# Changing a minibinder against a Perkinsus chesapeaki protein

The target is the immunoglobulin super DCC subclass member from Perkinsus chesapeaki, possibly just one domain of it.

Target sequence: MRVIIVTAALTAALAGQCSPSDEAFWKKYGVHFSNFMAGCVMTNLGQKASIEQCMKNDKHWALSAGCTDCFATFGACTFPKCFTTCSTYGVGDKRCWDCNINTPCPQALYDCTGYGLSQLPPNQTGTEDHLPDMRLML

Starting binder sequence: PNLAVMGIVAFLEFLGIKPSTSKNADKAIKELEESPEDKKDAEKLEKEFFKKMLDFKKNGGIFEFKLKSSKGNEVTFRKTA

The two are predicted to dock like this:
């Protein structure tokens, strides 16, 4: 006689602050999302509140408030840790990426957003001052 | 190489804040970037730089930031809001 024990796996889905709608947004913009965010981080000197406002000022910005907070927190986390490397070599340089990925900041971003590295926006390649008009991207 | 100085100089160029145009200034940048002796103040230099940058961003006015090498050459970065 086999007893089937159904364990209620309370993997308490500490569901992240980002939704599938948020994921669709950053995936639609791809590298442009990452470049825009990097620009907001650098021009606002890593100050979280200023980064958040910078991102939300773009007319295309459609991330939820909680998801926006995750990315602003990530920028504020990485700026003091990787400023020297990223400024010296450029935000699109592999050495900048290597600095960012080797801090605790990515893990906090994964926890905050609920998404892993392969699902999050791609690496930045440069700095942009706004998101491109979606009509022109198509 | 002194990554703090390199990063600060590169960042100022990104913002369009150019160095003073003298041969002394060019020497200062090279000496600061390449000299191990100038590294010992890097964290203090970064703190002073960001304090001034944040103040300029918040309050406007005049941004001025000076770097002096251990050999006595000097560069000044200056911008008016």
């Amino acid at each position: 006689m086999r007893v089937i024990i159904v364990t209620a796996a309370l993997t308490a889905a500490l569901a992240g602050q980002c939704s599938p709608s948020d994921e669709a947004f950053w995936k639609k913009y791809g590298v442009h999302f990452s470049n825009f965010m990097a620009g907001c981080v650098m021009t606002n000197l890593g100050q979280k509140a200023s980064i958040e406002q910078c991102m939300k000022n773009d007319k295309h910005w459609a991330l939820s408030a909680g998801c926006t907070d995750c990315f602003a927190t990530f920028g504020a986390c990485t700026f003091p840790k990787c400023f020297t490397t990223c400024s010296t070599y450029g935000v699109g340089d592999k050495r900048c990426w290597d600095c960012n990925i080797n801090t605790p900041c990515p893990q906090a971003l994964y926890d905050c957003t609920g998404y892993g590295l392969s699902q999050l926006p791609p690496n930045q390649t440069g700095t942009e001052d706004h998101l491109p008009d979606m009509r022109l991207m198509l | 190489p002194n990554l703090a100085v390199m990063g600060i100089v590169a960042f100022l160029e990104f913002l369009g804040i150019k160095p003073s145009t003298s041969k002394n200034a060019d020497k200062a940048i090279k000496e600061l970037e390449e000299s191990p002796e100038d590294k010992k103040d890097a964290e203090k230099l970064e703190k002073e730089f960001f304090k001034k940058m944040l103040d300029f961003k918040k309050n406007g006015g005049i941004f001025e930031f000076k770097l002096k090498s251990s050999k006595g050459n000097e560069v000044t970065f200056r911008k008016t809001a």

Every structure and outcome here is a computed prediction, and nothing has been measured in the laboratory.

## The hydrophobic patch and its edges

The binder's F11, in helix 1, rests against target M42, L45 and F83, with a backbone hydrogen bond to S87. In your opinion, does F11->L push predicted affinity up or down?

Down. Leucine keeps target M42 and F83 but loses L45 and S87. Binder A10 gains contact with S87, while other hydrogen bonds to target S87 and T84 disappear, suggesting that the ring helps seat the binder.

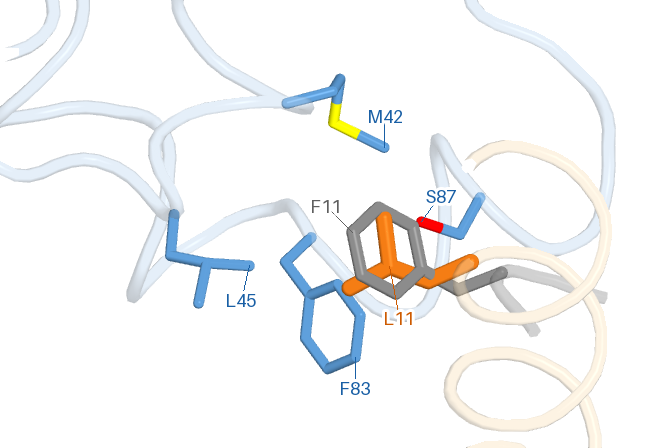
F11->L beside target M42, L45, F83 and S87, with the old side chain gray, the new one orange and target residues blue. Here and below, any dashes link polar atoms that lie close in one sampled model; some don't hold up in repeat predictions, and the text doesn't count them.

The binder's F50, in helix 3, lies against target F79 and F83. Is predicted binding lost with F50->D?

Yes, it declines sharply. The mutant cannot be placed reliably on the target, probably because burying a charge against aromatic rings is costly.

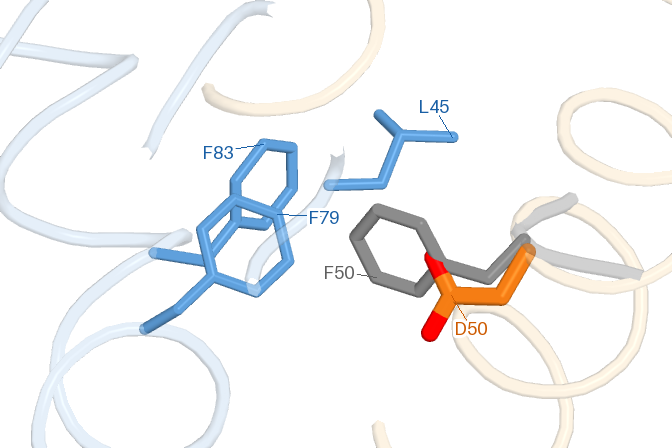
F50->D overlaid on the baseline's position, near target L45, F79 and F83.

Binder A10 grazes target S87, binder F14 touches target T43, and binder E46 hydrogen-bonds to target T84. Would a mutant with A10->V, F14->M and E46->A outcompete the baseline?

No, it is predicted to lose heavily. No dependable complex emerges, and the blame cannot be divided among the changes.

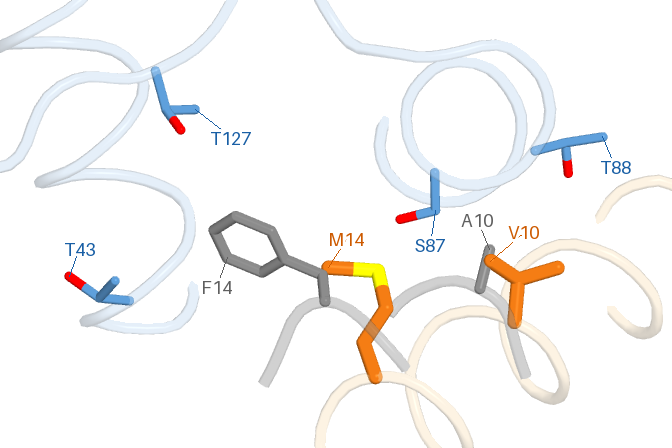
F14->M and A10->V with target T43, S87, T88 and T127.

Can you tell me plainly whether F50->W, enlarging the ring that meets target F79 and F83, helps or harms predicted binding?

It harms, though less than aspartate does. The binder's placement becomes uncertain, perhaps because tryptophan is too bulky here.

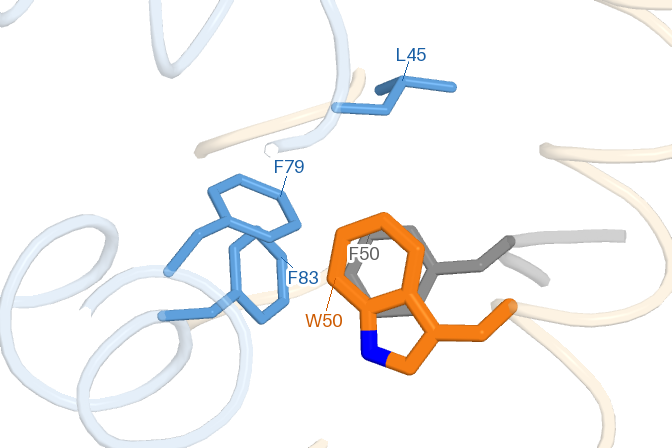
F50->W with target L45, F79 and F83.

The binder's G7, in helix 1, makes backbone hydrogen bonds with target S87 and T88. Which way do you think G7->N moves computed affinity?

Far down, with no trustworthy bound arrangement. Helix 1 probably runs too close to the target here to admit asparagine.

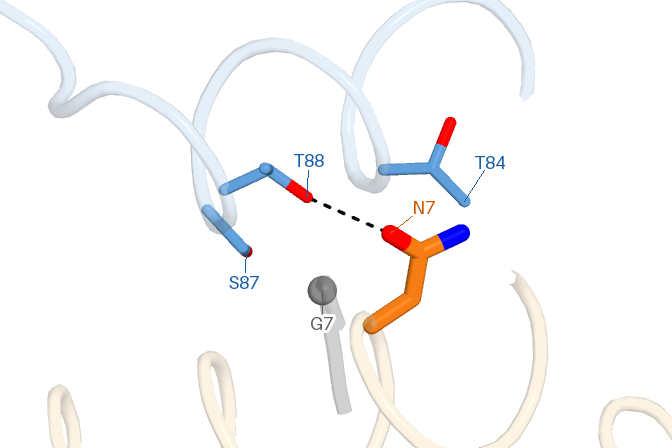
G7->N with target T84, S87 and T88.

Binder M6 leans on target T88, binder G7 bonds to target S87 and T88, and binder F50 meets target F79 and F83. Is predicted binding lost with M6->L, G7->A and F50->L together?

No, it is gained, and this mutant becomes the baseline. The new L6 only brushes target T88, while A7 touches target T84 and keeps the bond to T88, though not to S87. L50 retains target F79 and F83.

Elsewhere, binder F11, F14 and F49 gain target F79, M42 and F83 respectively, while binder L3 loosens and F11 loses its bond to target S87. The hydrophobic face may settle more snugly, but no single change can claim the credit.

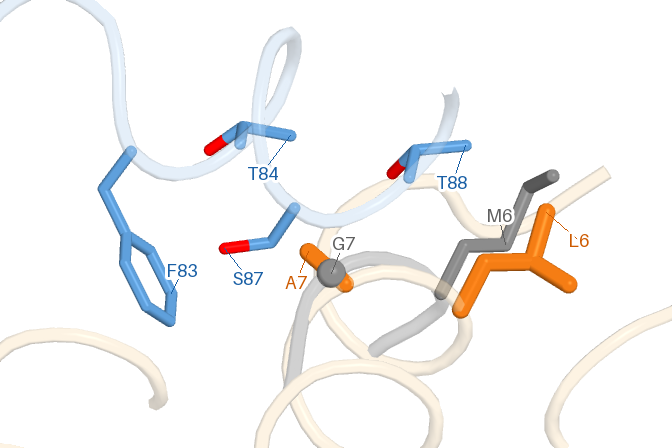
G7->A and M6->L with target F83, T84, S87 and T88.

## The shared face of helices 1 and 3

Binder F11 now contacts target M42, L45, F79 and F83, sharing those phenylalanines with binder L50. Would a mutant with F11->Y and L50->H beat the baseline to the target?

No, it is expected to fall far behind. Tyrosine hydrogen-bonds to the backbone of target M42 but loses L45, and histidine keeps target F79 and F83. Burying polar groups may cost more than the new bond repays.

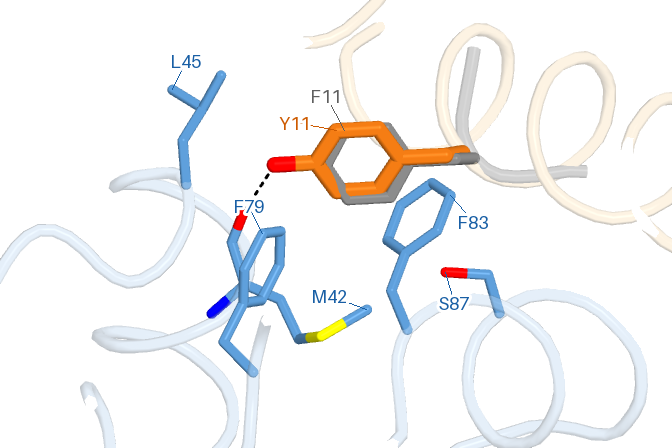
F11->Y with target M42, L45, F79, F83 and S87.

Binder A7 sits against target T84 and bonds to T88, while binder L54 touches target L45 and Q47. Put plainly, do A7->V and L54->Q help or harm modelled binding?

They harm it greatly, leaving no reliable fit. Valine may crowd a tight spot, or glutamine may be a poor partner for target L45.

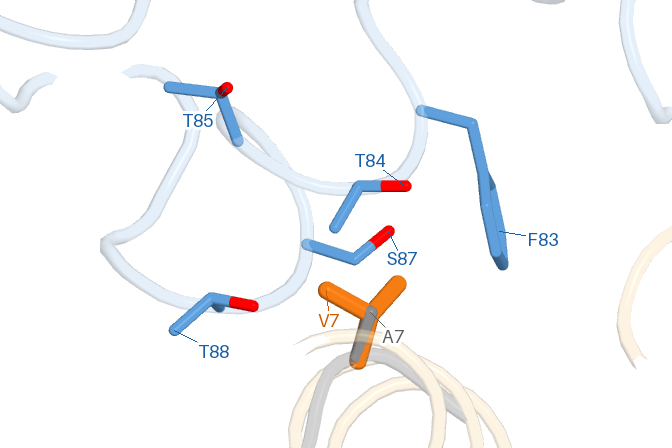
A7->V overlaid on the baseline's position, near target F83, T84, S87 and T88.

Binder M53 touches target L45, which binder F11 also contacts along with target M42, F79 and F83. Would you expect F11->V with M53->F to raise or lower predicted affinity?

They lower it steeply, and the complex becomes uncertain. Valine is probably too short to span the patch, though the ring at binder position 53 could also interfere.

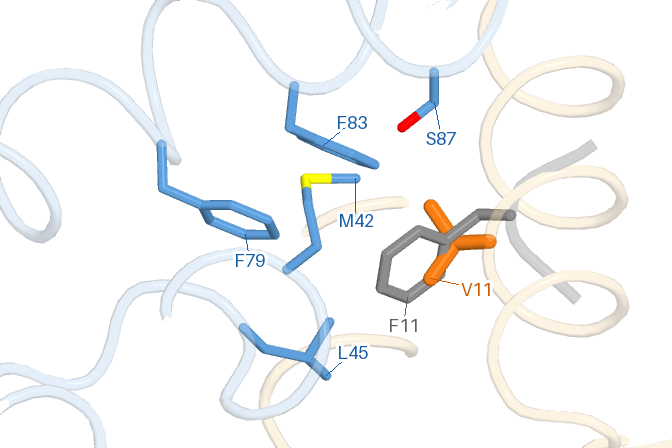
F11->V with target M42, L45, F79, F83 and S87.

Binder F11 spans that same patch, and binder L54 meets target L45 and Q47. Is computed binding lost with F11->A and L54->F?

Yes, it falls a long way, with no convincing placement. Alanine likely leaves a hollow that a ring added on helix 3 cannot fill.

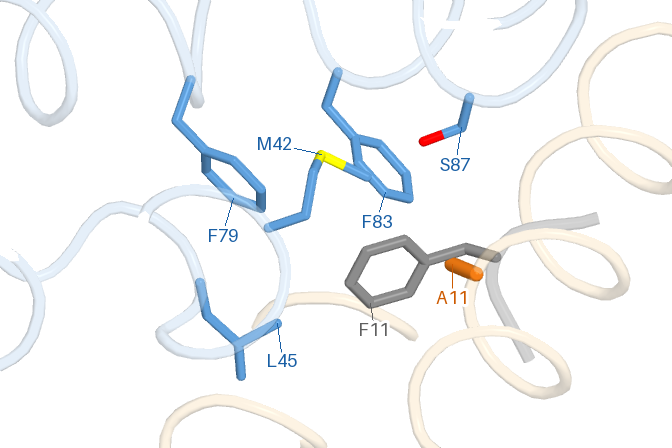
F11->A with target M42, L45, F79, F83 and S87.

Binder E46 and F49 touch target F83, E46 also bonds to target T84, and binder K57 hydrogen-bonds to target N44. Would a mutant with E46->Q, F49->Y and K57->R outcompete the baseline?

No, it is predicted to lose by a wide margin. These changes look conservative, yet they yield no dependable structure, so contacts cannot explain the drop.

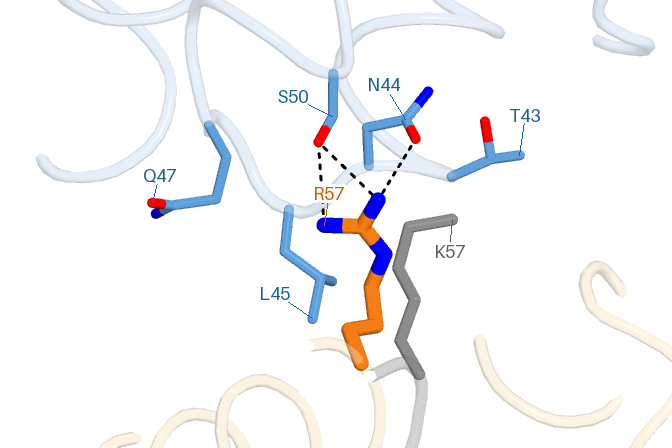
K57->R with target T43, N44, L45 and Q47.

Binder F49 touches target F83, as does binder F11, which also reaches target M42, L45 and F79. In plain terms, do F11->I and F49->L help or harm predicted binding?

They harm it severely, and the binder finds no clear position. Hydrophobicity alone seems insufficient, so ring size or shape probably matters at one site or both.

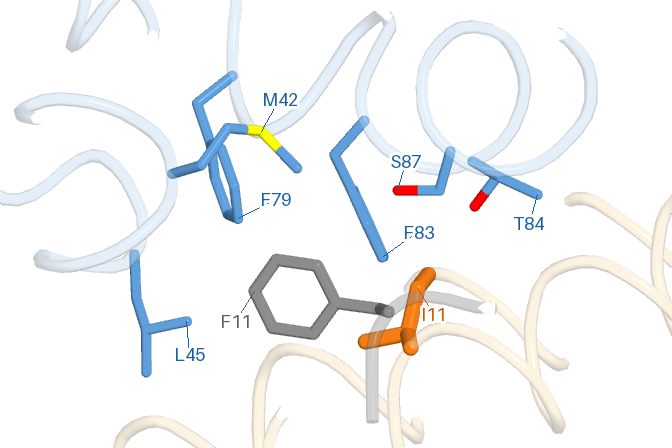
F11->I with target M42, L45, F79 and F83.

## The rim and positions beyond it

Binder L3 skims target T84, T88 and Y89, while binder A7 touches target T84 and bonds to T88. In your view, do L3->F and A7->T send modelled affinity up or down?

Well down, without a credible complex. Branched threonine may crowd binder position 7, as suspected for valine, though the new phenylalanine could contribute.

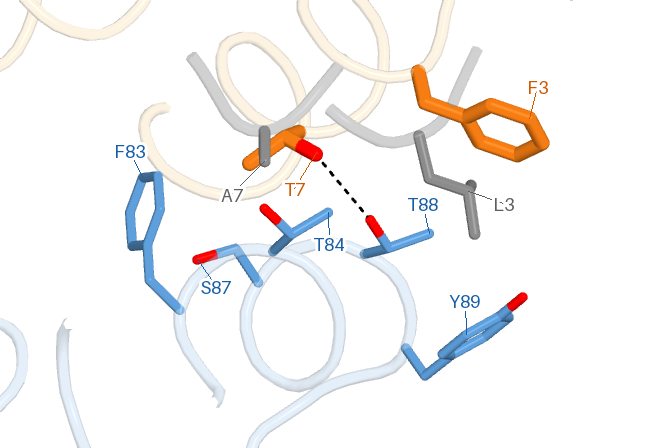
A7->T and L3->F with target T84, S87, T88 and Y89.

The binder's K39, in helix 3, makes no lasting contact with the target. Is predicted binding lost with K39->E?

No, it improves, and the change joins the baseline. Glutamate makes no lasting contact either, but binder A7 and F11 regain backbone hydrogen bonds to target S87, and binder F14 reaches target T127. The effect appears indirect, perhaps electrostatic.

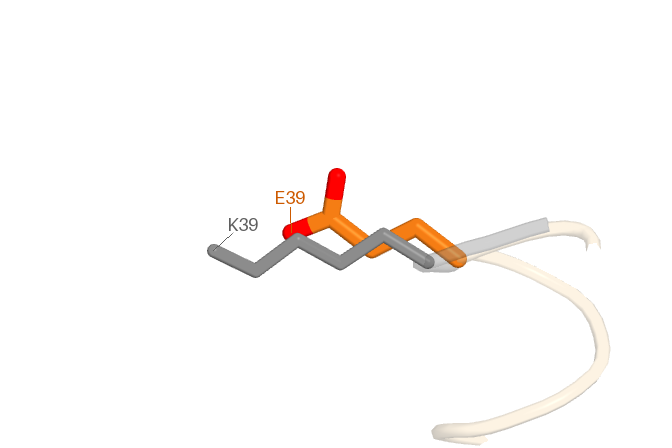
K39->E, with no target residue near enough to draw.

Binder E46 hydrogen-bonds to target T84, while binder I62, in strand 1, has no consistent target contact. Would a mutant with E46->K and I62->T outcompete the baseline?

Yes, it is predicted to, and both changes carry forward. Lysine bonds to the backbone of target P80 and lies against F83, although the regained bonds to target S87 vanish. Its long chain and terminal amine may suit a ring beside a backbone carbonyl, but its effect is not separated from that of I62->T.

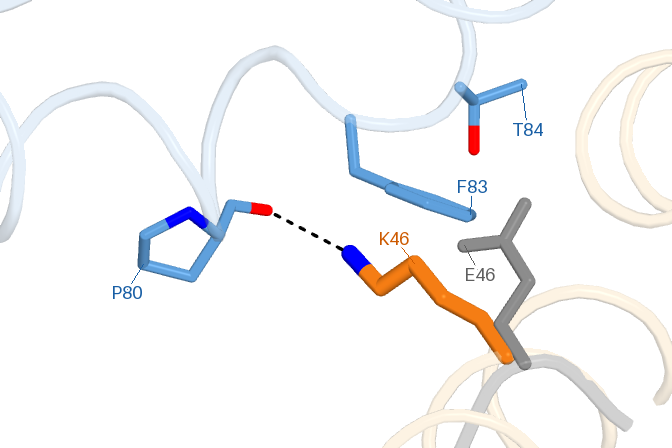
E46->K with target P80, F83 and T84.

The binder's A10, in helix 1, only just reaches target S87. Plainly, does A10->H help or harm predicted binding?

Neither, really, so the baseline keeps alanine. Histidine bonds to the backbone of target S87 and T88 and rests on T88, but this may merely offset the cost of shedding water.

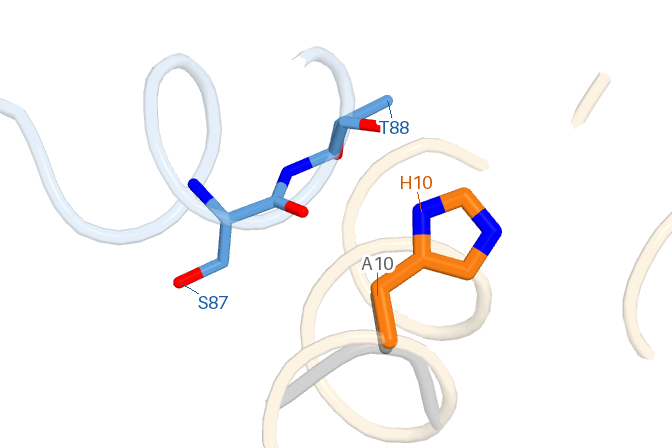
A10->H with target S87 and T88.

## The whole interface

The best design carries M6->L, G7->A, K39->E, E46->K, F50->L and I62->T. It is predicted to bind far better than the start, with a confidently modelled interface.

Final binder sequence: PNLAVLAIVAFLEFLGIKPSTSKNADKAIKELEESPEDEKDAEKLKKEFLKKMLDFKKNGGTFEFKLKSSKGNEVTFRKTA

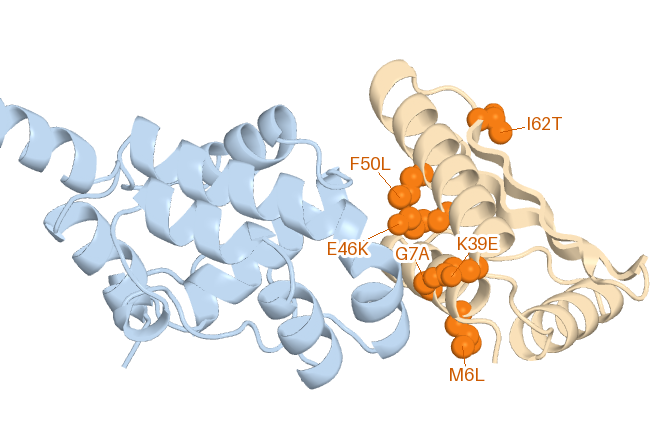
The final complex, with the target pale blue, the binder pale orange and side chains that differ from the start as orange spheres.

What does this target want from a binder?

The predictions favor a hydrophobic face covering target M42, L45, F79 and F83. Binder F11 is central: every mutant replacing it fares worse, though only leucine is tried alone. Around it, the favored binder has aromatic F14 and F49 and nonpolar L50, M53 and L54, with a small residue at position 7 facing target T84 and T88. At the edges, binder K46 and K57 hydrogen-bond to target P80 and N44 respectively.

On the binder, the predictions argue against aspartate or tryptophan at position 50, side chains larger than alanine at position 7, and polar groups in the hydrophobic center. Extra hydrogen bonds do not by themselves ensure better predicted binding.